Scientist: The target is a NifB/NifX family molybdenum-iron cluster-binding protein from Hydrogenimonas.

Target sequence: YRLRLSQVGYRTEKIEKVRRNNMLTAMPVKMNKENPPLTTVFGKAKWFAFVDDGGSVEIRENPYAGAGPKTVAWLIGLGVDTIVTQHIGGNPFMVMKEAGVRLFYPGEGRILVGQVLEKLKHGSMEEITVDNIMRFAHH

Starting nanobody, numbered sequentially rather than by an antibody scheme: QVQLVESGGGLVQVGGSLRLSCVVSGSTFAGLLIGWYRQAPGKRREMVADIVSSRYTDYAGSVKGRFTISRDNAKKTSYLQMNNVKPEDTGVYYCRLVPRGDYWGQGTQVTVSS

A model of the two together, with the target as the first chain:
């Protein structure tokens, strides 16, 4: 039976052992190209950019685009601890907060991944919190 | 080591109720997708329900209104409350944790008798 052959994967142990010095930041982006703009569609975004502590950027296709609630679970499962987004709904926000993910607002208008990288270096983004979430839930 | 352990299976009369539990160890839990699947003899394993949070649940049409999935993040546990069970609910029930690489439990047998 398949259960007798199951293996515990290193992937989960690595995720659990991520520390603050090994941060993984994700942001929804409009397209898979170098330095793309962010999109305002969070849970249904087709693409996410991932930035590690060293400033390396990788863009991945969201396997749950069109199944918004599962996008959140996917990001958390990858070990994302920080989200940068211009908009987020209250329900996905609460799921992220319960999982220990911090969320930051990069500013209004058209914002490129490269601009977010600069803001991350300087710690200059407003944190999205229970007190201010209504400013980011729609629109 | 990630481990999923199902429990609470057994014999239940048609129309009765049963509560299954899945305890996860060796992994984080909050915000991850956890699901329940079942397999009857000679059939493919099918989704029964999955959950991200109390506001993000999904159910197979055959169990909607009768089964309720829930989770307790502090206990790293998911529950499947099975009400008004039918003979076709008989099978081995598995839980599944869906980060990268998919993790499954060993299964718990549910047998619905007349």

Colleague: Every structure and outcome here is a computed prediction, with no binding measured.

Scientist: The first step is V to F at position 98, in the binder's CDR3. What happens?

Colleague: Predicted binding is about the same, so the substitution is not kept. Both side chains only graze target Y64. The pose shifts, trading some packing elsewhere, but the larger ring finds no new partner.

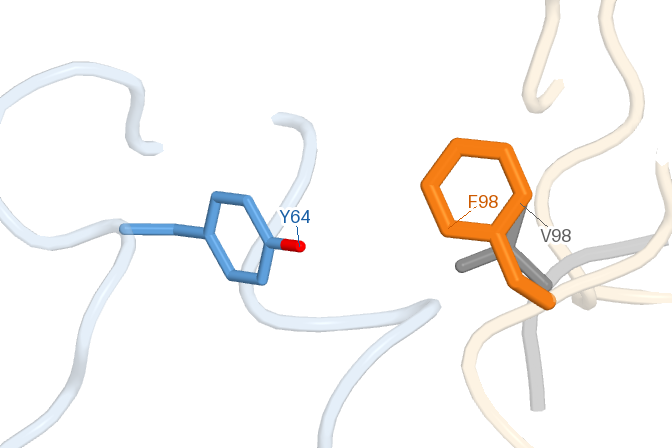
V to F at position 98 near target Y64, with the old side chain gray, the new one orange and target residues blue. Dashes in these pictures mark polar contacts in a single prediction; only those that persist from model to model count as bonds in the text.

Scientist: And next door, P to Y at position 99?

Colleague: That is predicted to bind more tightly and becomes the working design. Proline brushes target T12 and G77, while tyrosine brushes only G77. As the pose shifts, binder R55 gains a hydrogen bond to target N91, and binder L33 leaves target K70. Removing proline's backbone constraint may let the loop settle better.

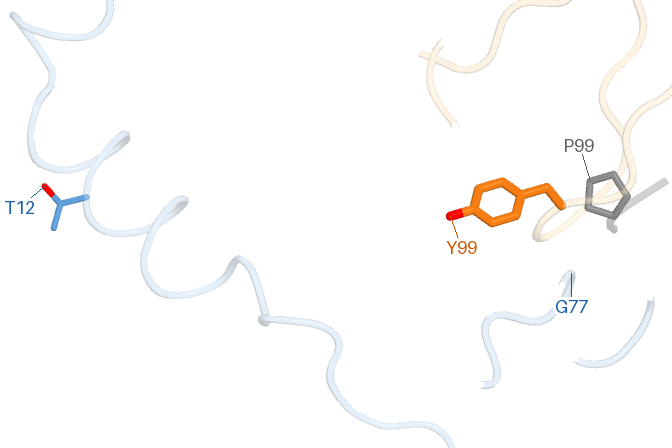
P to Y at position 99, with target T12 and G77.

Scientist: What about S to Y at position 53, in CDR2?

Colleague: A large predicted loss. Serine makes only light contact with target V95, and with tyrosine the binder cannot be placed reliably. There may be too little room for a ring.

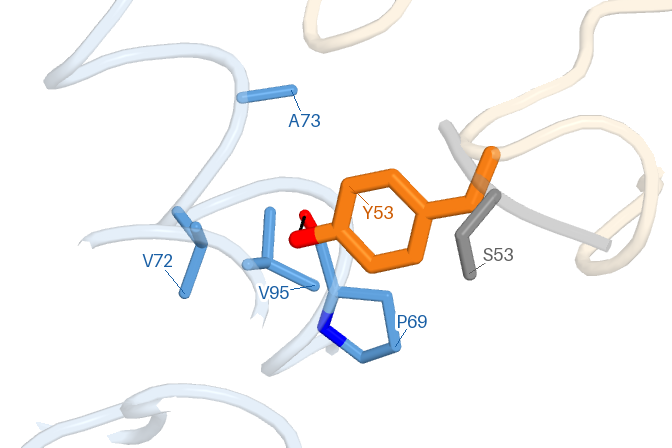
S to Y at position 53, with target P69, V72, A73 and V95.

Scientist: In CDR1, how does L to P at position 32 fare?

Colleague: It is predicted to bind much more weakly. Leucine rests against I76 on a target helix, a natural hydrophobic pairing, whereas the variant has no dependable pose. Proline shortens the side chain's reach and restricts the backbone, and either could matter.

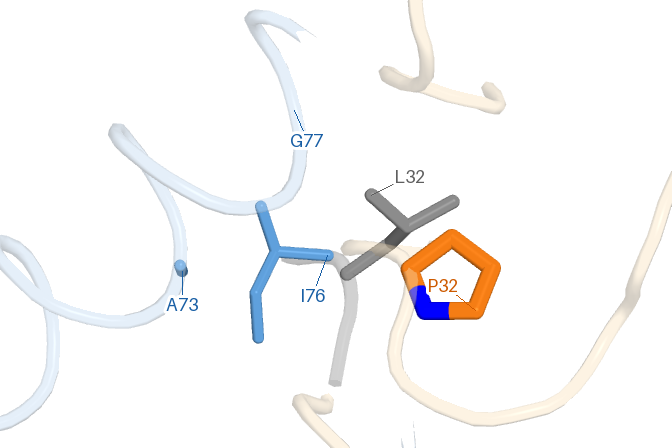
L to P at position 32, with target A73, I76 and G77.

Scientist: Back in CDR3, what does R to I at position 100 do?

Colleague: It brings a predicted gain and joins Y99 in the working design. Both residues form a backbone-to-backbone hydrogen bond with target G77, while binder R55 loses its bond to target N91. Those contacts don't explain the gain. Perhaps a compact hydrophobic side chain suits this spot better than a flexible, charged one.

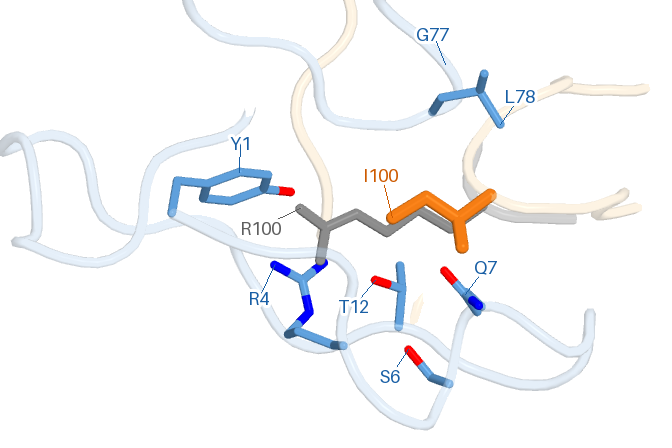
R to I at position 100, with the old binder laid onto the new pose and target residues including T12, G77 and L78.

Scientist: On that background, what comes of S to Y at position 53?

Colleague: Again, predicted binding is much weaker. Serine still skims target V95, and tyrosine again leaves the pose uncertain, so the CDR3 change does not seem to help accommodate it.

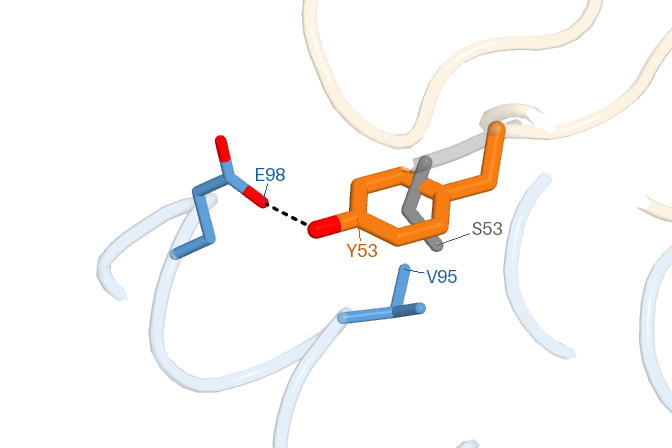
S to Y at position 53, with target V95 and E98.

Scientist: The next step is A to V at position 30, in CDR1.

Colleague: That gives a large predicted loss. Alanine sits against target E98. Valine reaches both E98 and A99 of the target, and binder L33 regains target K70. The added contacts don't account for the result, though a branched side chain may fit awkwardly against this helix.

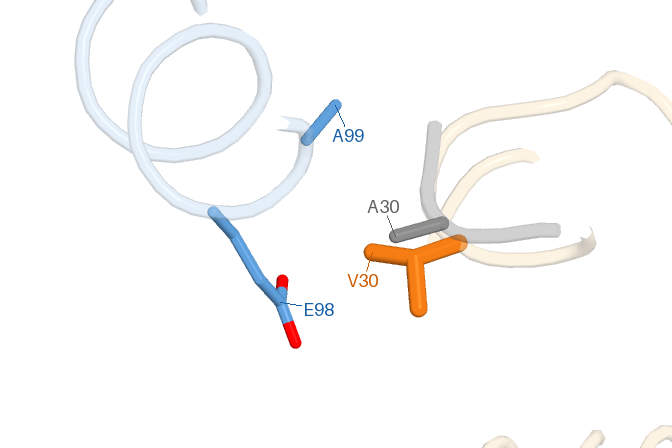
A to V at position 30, with target E98 and A99.

Scientist: How about D to V at position 58, in CDR2?

Colleague: Binding is expected to be far weaker. Aspartate forms a salt bridge with target K70, and the valine variant has no trustworthy pose. Valine cannot balance lysine's positive charge, which suggests the pairing helps hold the binder in place.

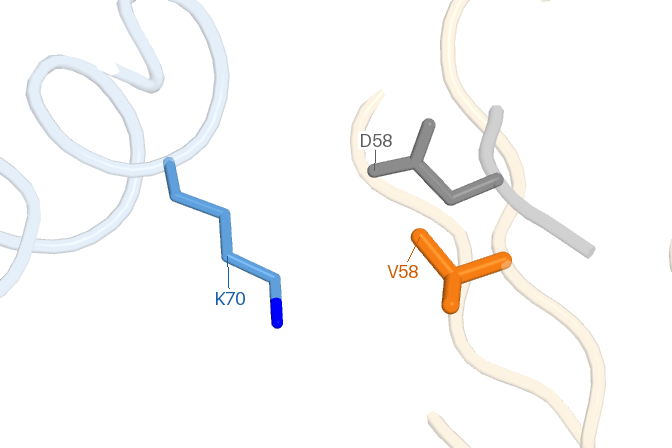
D to V at position 58, with target K70.

Scientist: Also in CDR2, what follows from V to T at position 52?

Colleague: A predicted gain, and T52 enters the working design. Valine lies against target A73, while threonine, in a shifted pose, meets target P69 and K70. Binder L33 and Y56 also close onto that lysine, and Y56 trades target N91 for A67. Binder A30 and N73 lose their contacts with target E98. Threonine keeps valine's branched shape but adds a hydroxyl, which may suit the charged surroundings, although the benefit could come from the wider rearrangement.

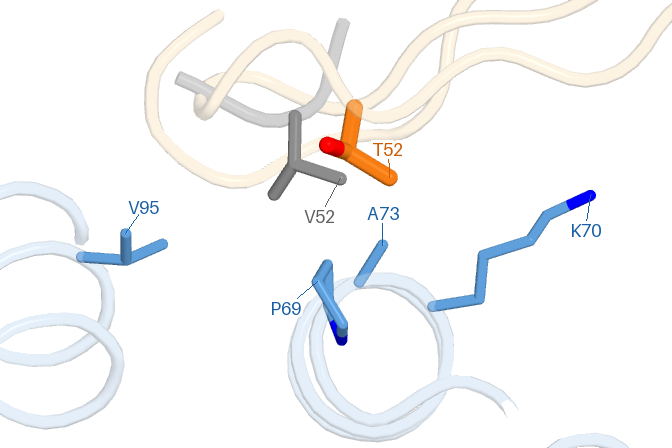
V to T at position 52, with target P69, K70, A73 and V95.

Scientist: With T52 in place, what about L to P at position 32?

Colleague: The predicted loss is large once more. Leucine's contact with target I76 survives the shift in pose, but proline yields no reliable arrangement. Seeing this on both backgrounds strengthens the case for leucine.

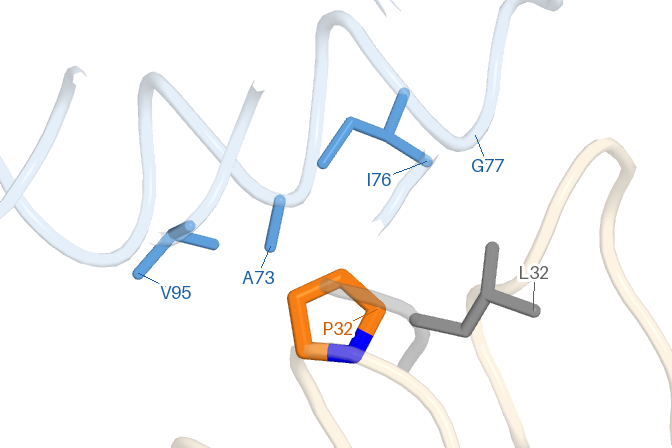
L to P at position 32, with target A73, I76, G77 and V95.

Scientist: And A to I at position 30?

Colleague: It is predicted to bind more weakly, so alanine stays. Alanine now rests on target A99, and isoleucine adds target E98 as the pose moves. Like valine, it touches more without helping, consistent with a preference for a small residue here.

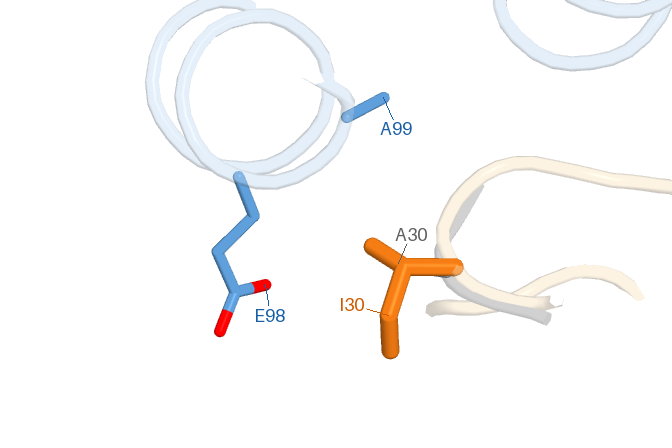
A to I at position 30, with target E98 and A99.

Scientist: Beside it in CDR1, what does F to S at position 29 do?

Colleague: Predicted binding falls sharply. Phenylalanine has no consistent contact with the target, yet with serine the binder has no convincing placement. The ring may support CDR1 from within, positioning the residues that do touch.

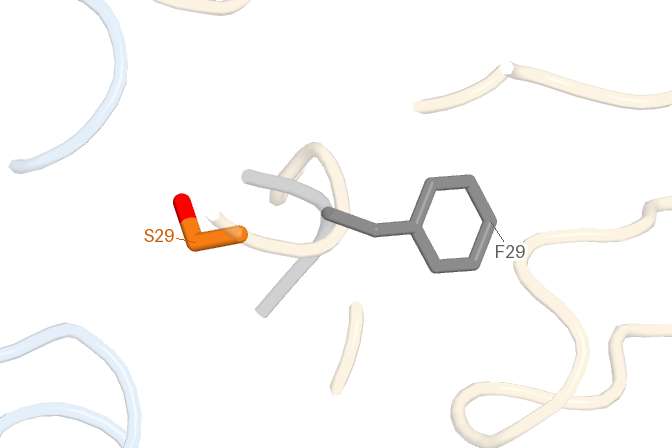
F to S at position 29, laid onto the earlier design's pose, with no target residue close enough to draw.

Scientist: What about D to Q at position 50, in CDR2?

Colleague: That variant is predicted to bind much more weakly. Like binder D58, D50 makes a salt bridge with target K70, and replacing it leaves the pose unresolved. Glutamine is polar but neutral and longer, so polarity alone seems insufficient.

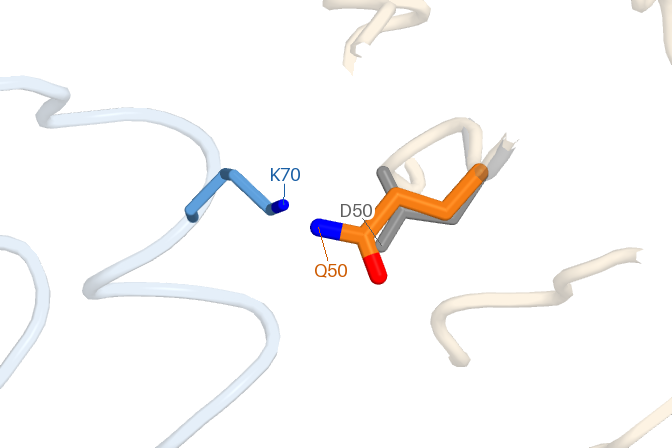
D to Q at position 50, laid onto the earlier design's pose, with target K70.

Scientist: In CDR3, how does D to F at position 102 turn out?

Colleague: As a large predicted loss. Aspartate only grazes target Y10, and phenylalanine gives no dependable pose. So faint a contact explains little, though the loop may need a small or charged residue here.

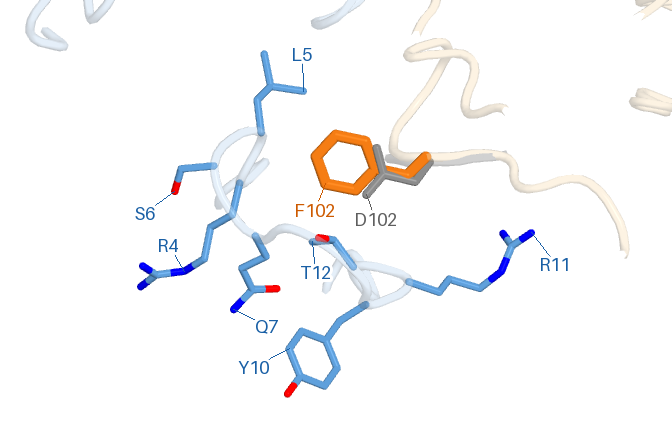
D to F at position 102, laid onto the earlier design's pose, with target residues including R4, Y10 and R11.

Scientist: And its neighbour, G to D at position 101?

Colleague: Weaker binding is predicted. Neither residue makes a lasting contact with the target, so the contacts offer no explanation. Glycine may allow a bend in CDR3 that aspartate adopts less easily.

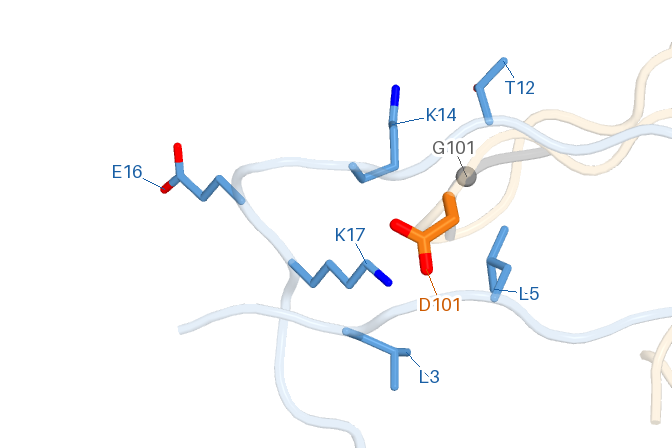
G to D at position 101, with target residues including T12, K14, E16 and K17.

Scientist: The next step is S to T at position 54, in CDR2.

Colleague: It is predicted to bind far more weakly. Serine lightly touches target P69 and V95, while threonine brushes only V95. The pose shifts, and binder L33 picks up target Y64. The extra methyl group may nudge the loop out of a better fit.

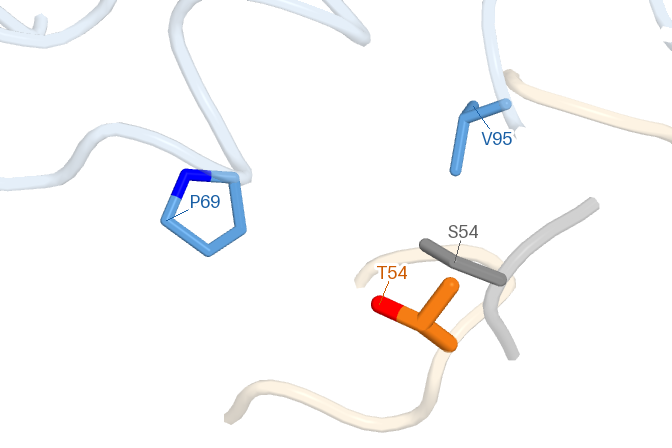
S to T at position 54, with target P69 and V95.

Scientist: What happens with T to S at position 52?

Colleague: A large predicted loss follows. Threonine fits against target P69 and K70, whereas the serine variant cannot be placed with confidence. Valine offers the branched shape and serine the hydroxyl, but both fare worse than threonine, suggesting that the combination matters.

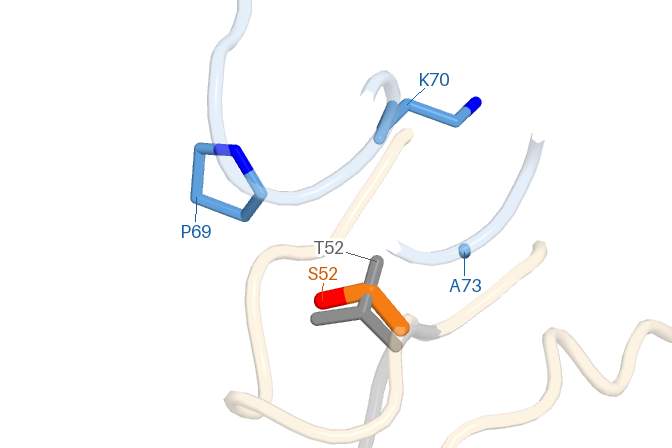
T to S at position 52, laid onto the earlier design's pose, with target P69, K70 and A73.

Scientist: And S to E at position 53?

Colleague: Much weaker binding is expected. Serine's light touch on target V95 gives way to an uncertain pose. Repulsion from target E98 could contribute, but neutral tyrosine also fares badly, so size is the simpler shared explanation.

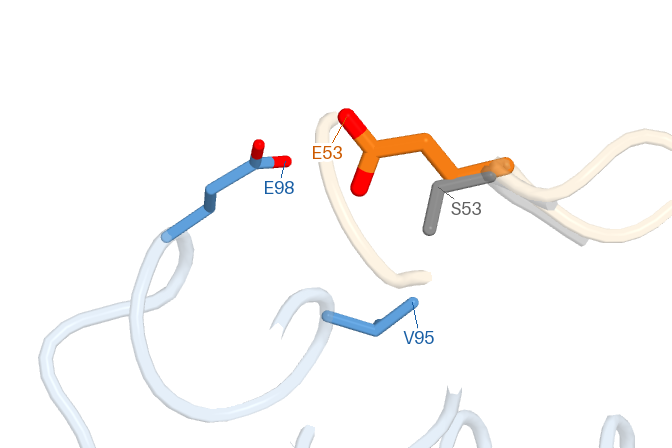
S to E at position 53, with target V95 and E98.

Scientist: Which design is best overall?

Colleague: The one carrying V to T at position 52, P to Y at position 99 and R to I at position 100. It is predicted to bind much more tightly than the start, with moderate confidence in the modelled interface.

Its sequence: QVQLVESGGGLVQVGGSLRLSCVVSGSTFAGLLIGWYRQAPGKRREMVADITSSRYTDYAGSVKGRFTISRDNAKKTSYLQMNNVKPEDTGVYYCRLVYIGDYWGQGTQVTVSS

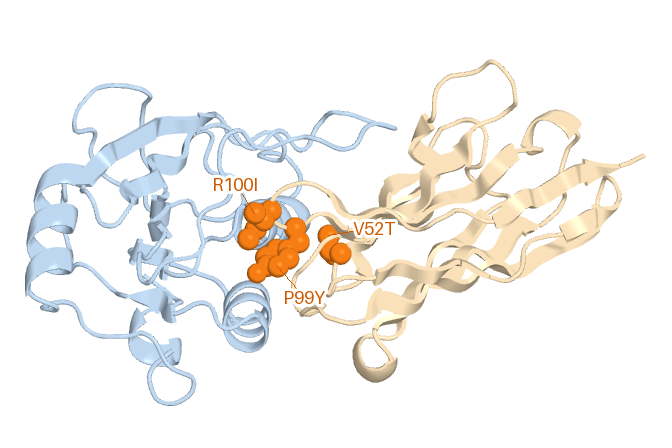
The whole final complex, with the target pale blue, the binder pale orange and side chains that differ from the start as orange spheres.

Scientist: So what does this target want from a binder?

Colleague: The predictions favor surrounding target K70 with negative charge from binder D50 and D58 and packing from L33, T52 and Y56, with a small, branched, polar residue at 52. They also favor hydrophobic L32 against target I76. In CDR3, Y99 lies against target G77, while I100 bonds to that glycine's backbone and rests on target G79. Framework R45 and W104 meet target G9 and Y10, though no step tests them.

On the binder, the predictions favor keeping A30, S53 and S54 small, and retaining F29, G101 and D102 despite their scant contact. They argue against proline at 32, neutralizing either aspartate that pairs with the lysine, and adding bulk beside the target helix bearing V95, E98 and A99, even when that creates more contact.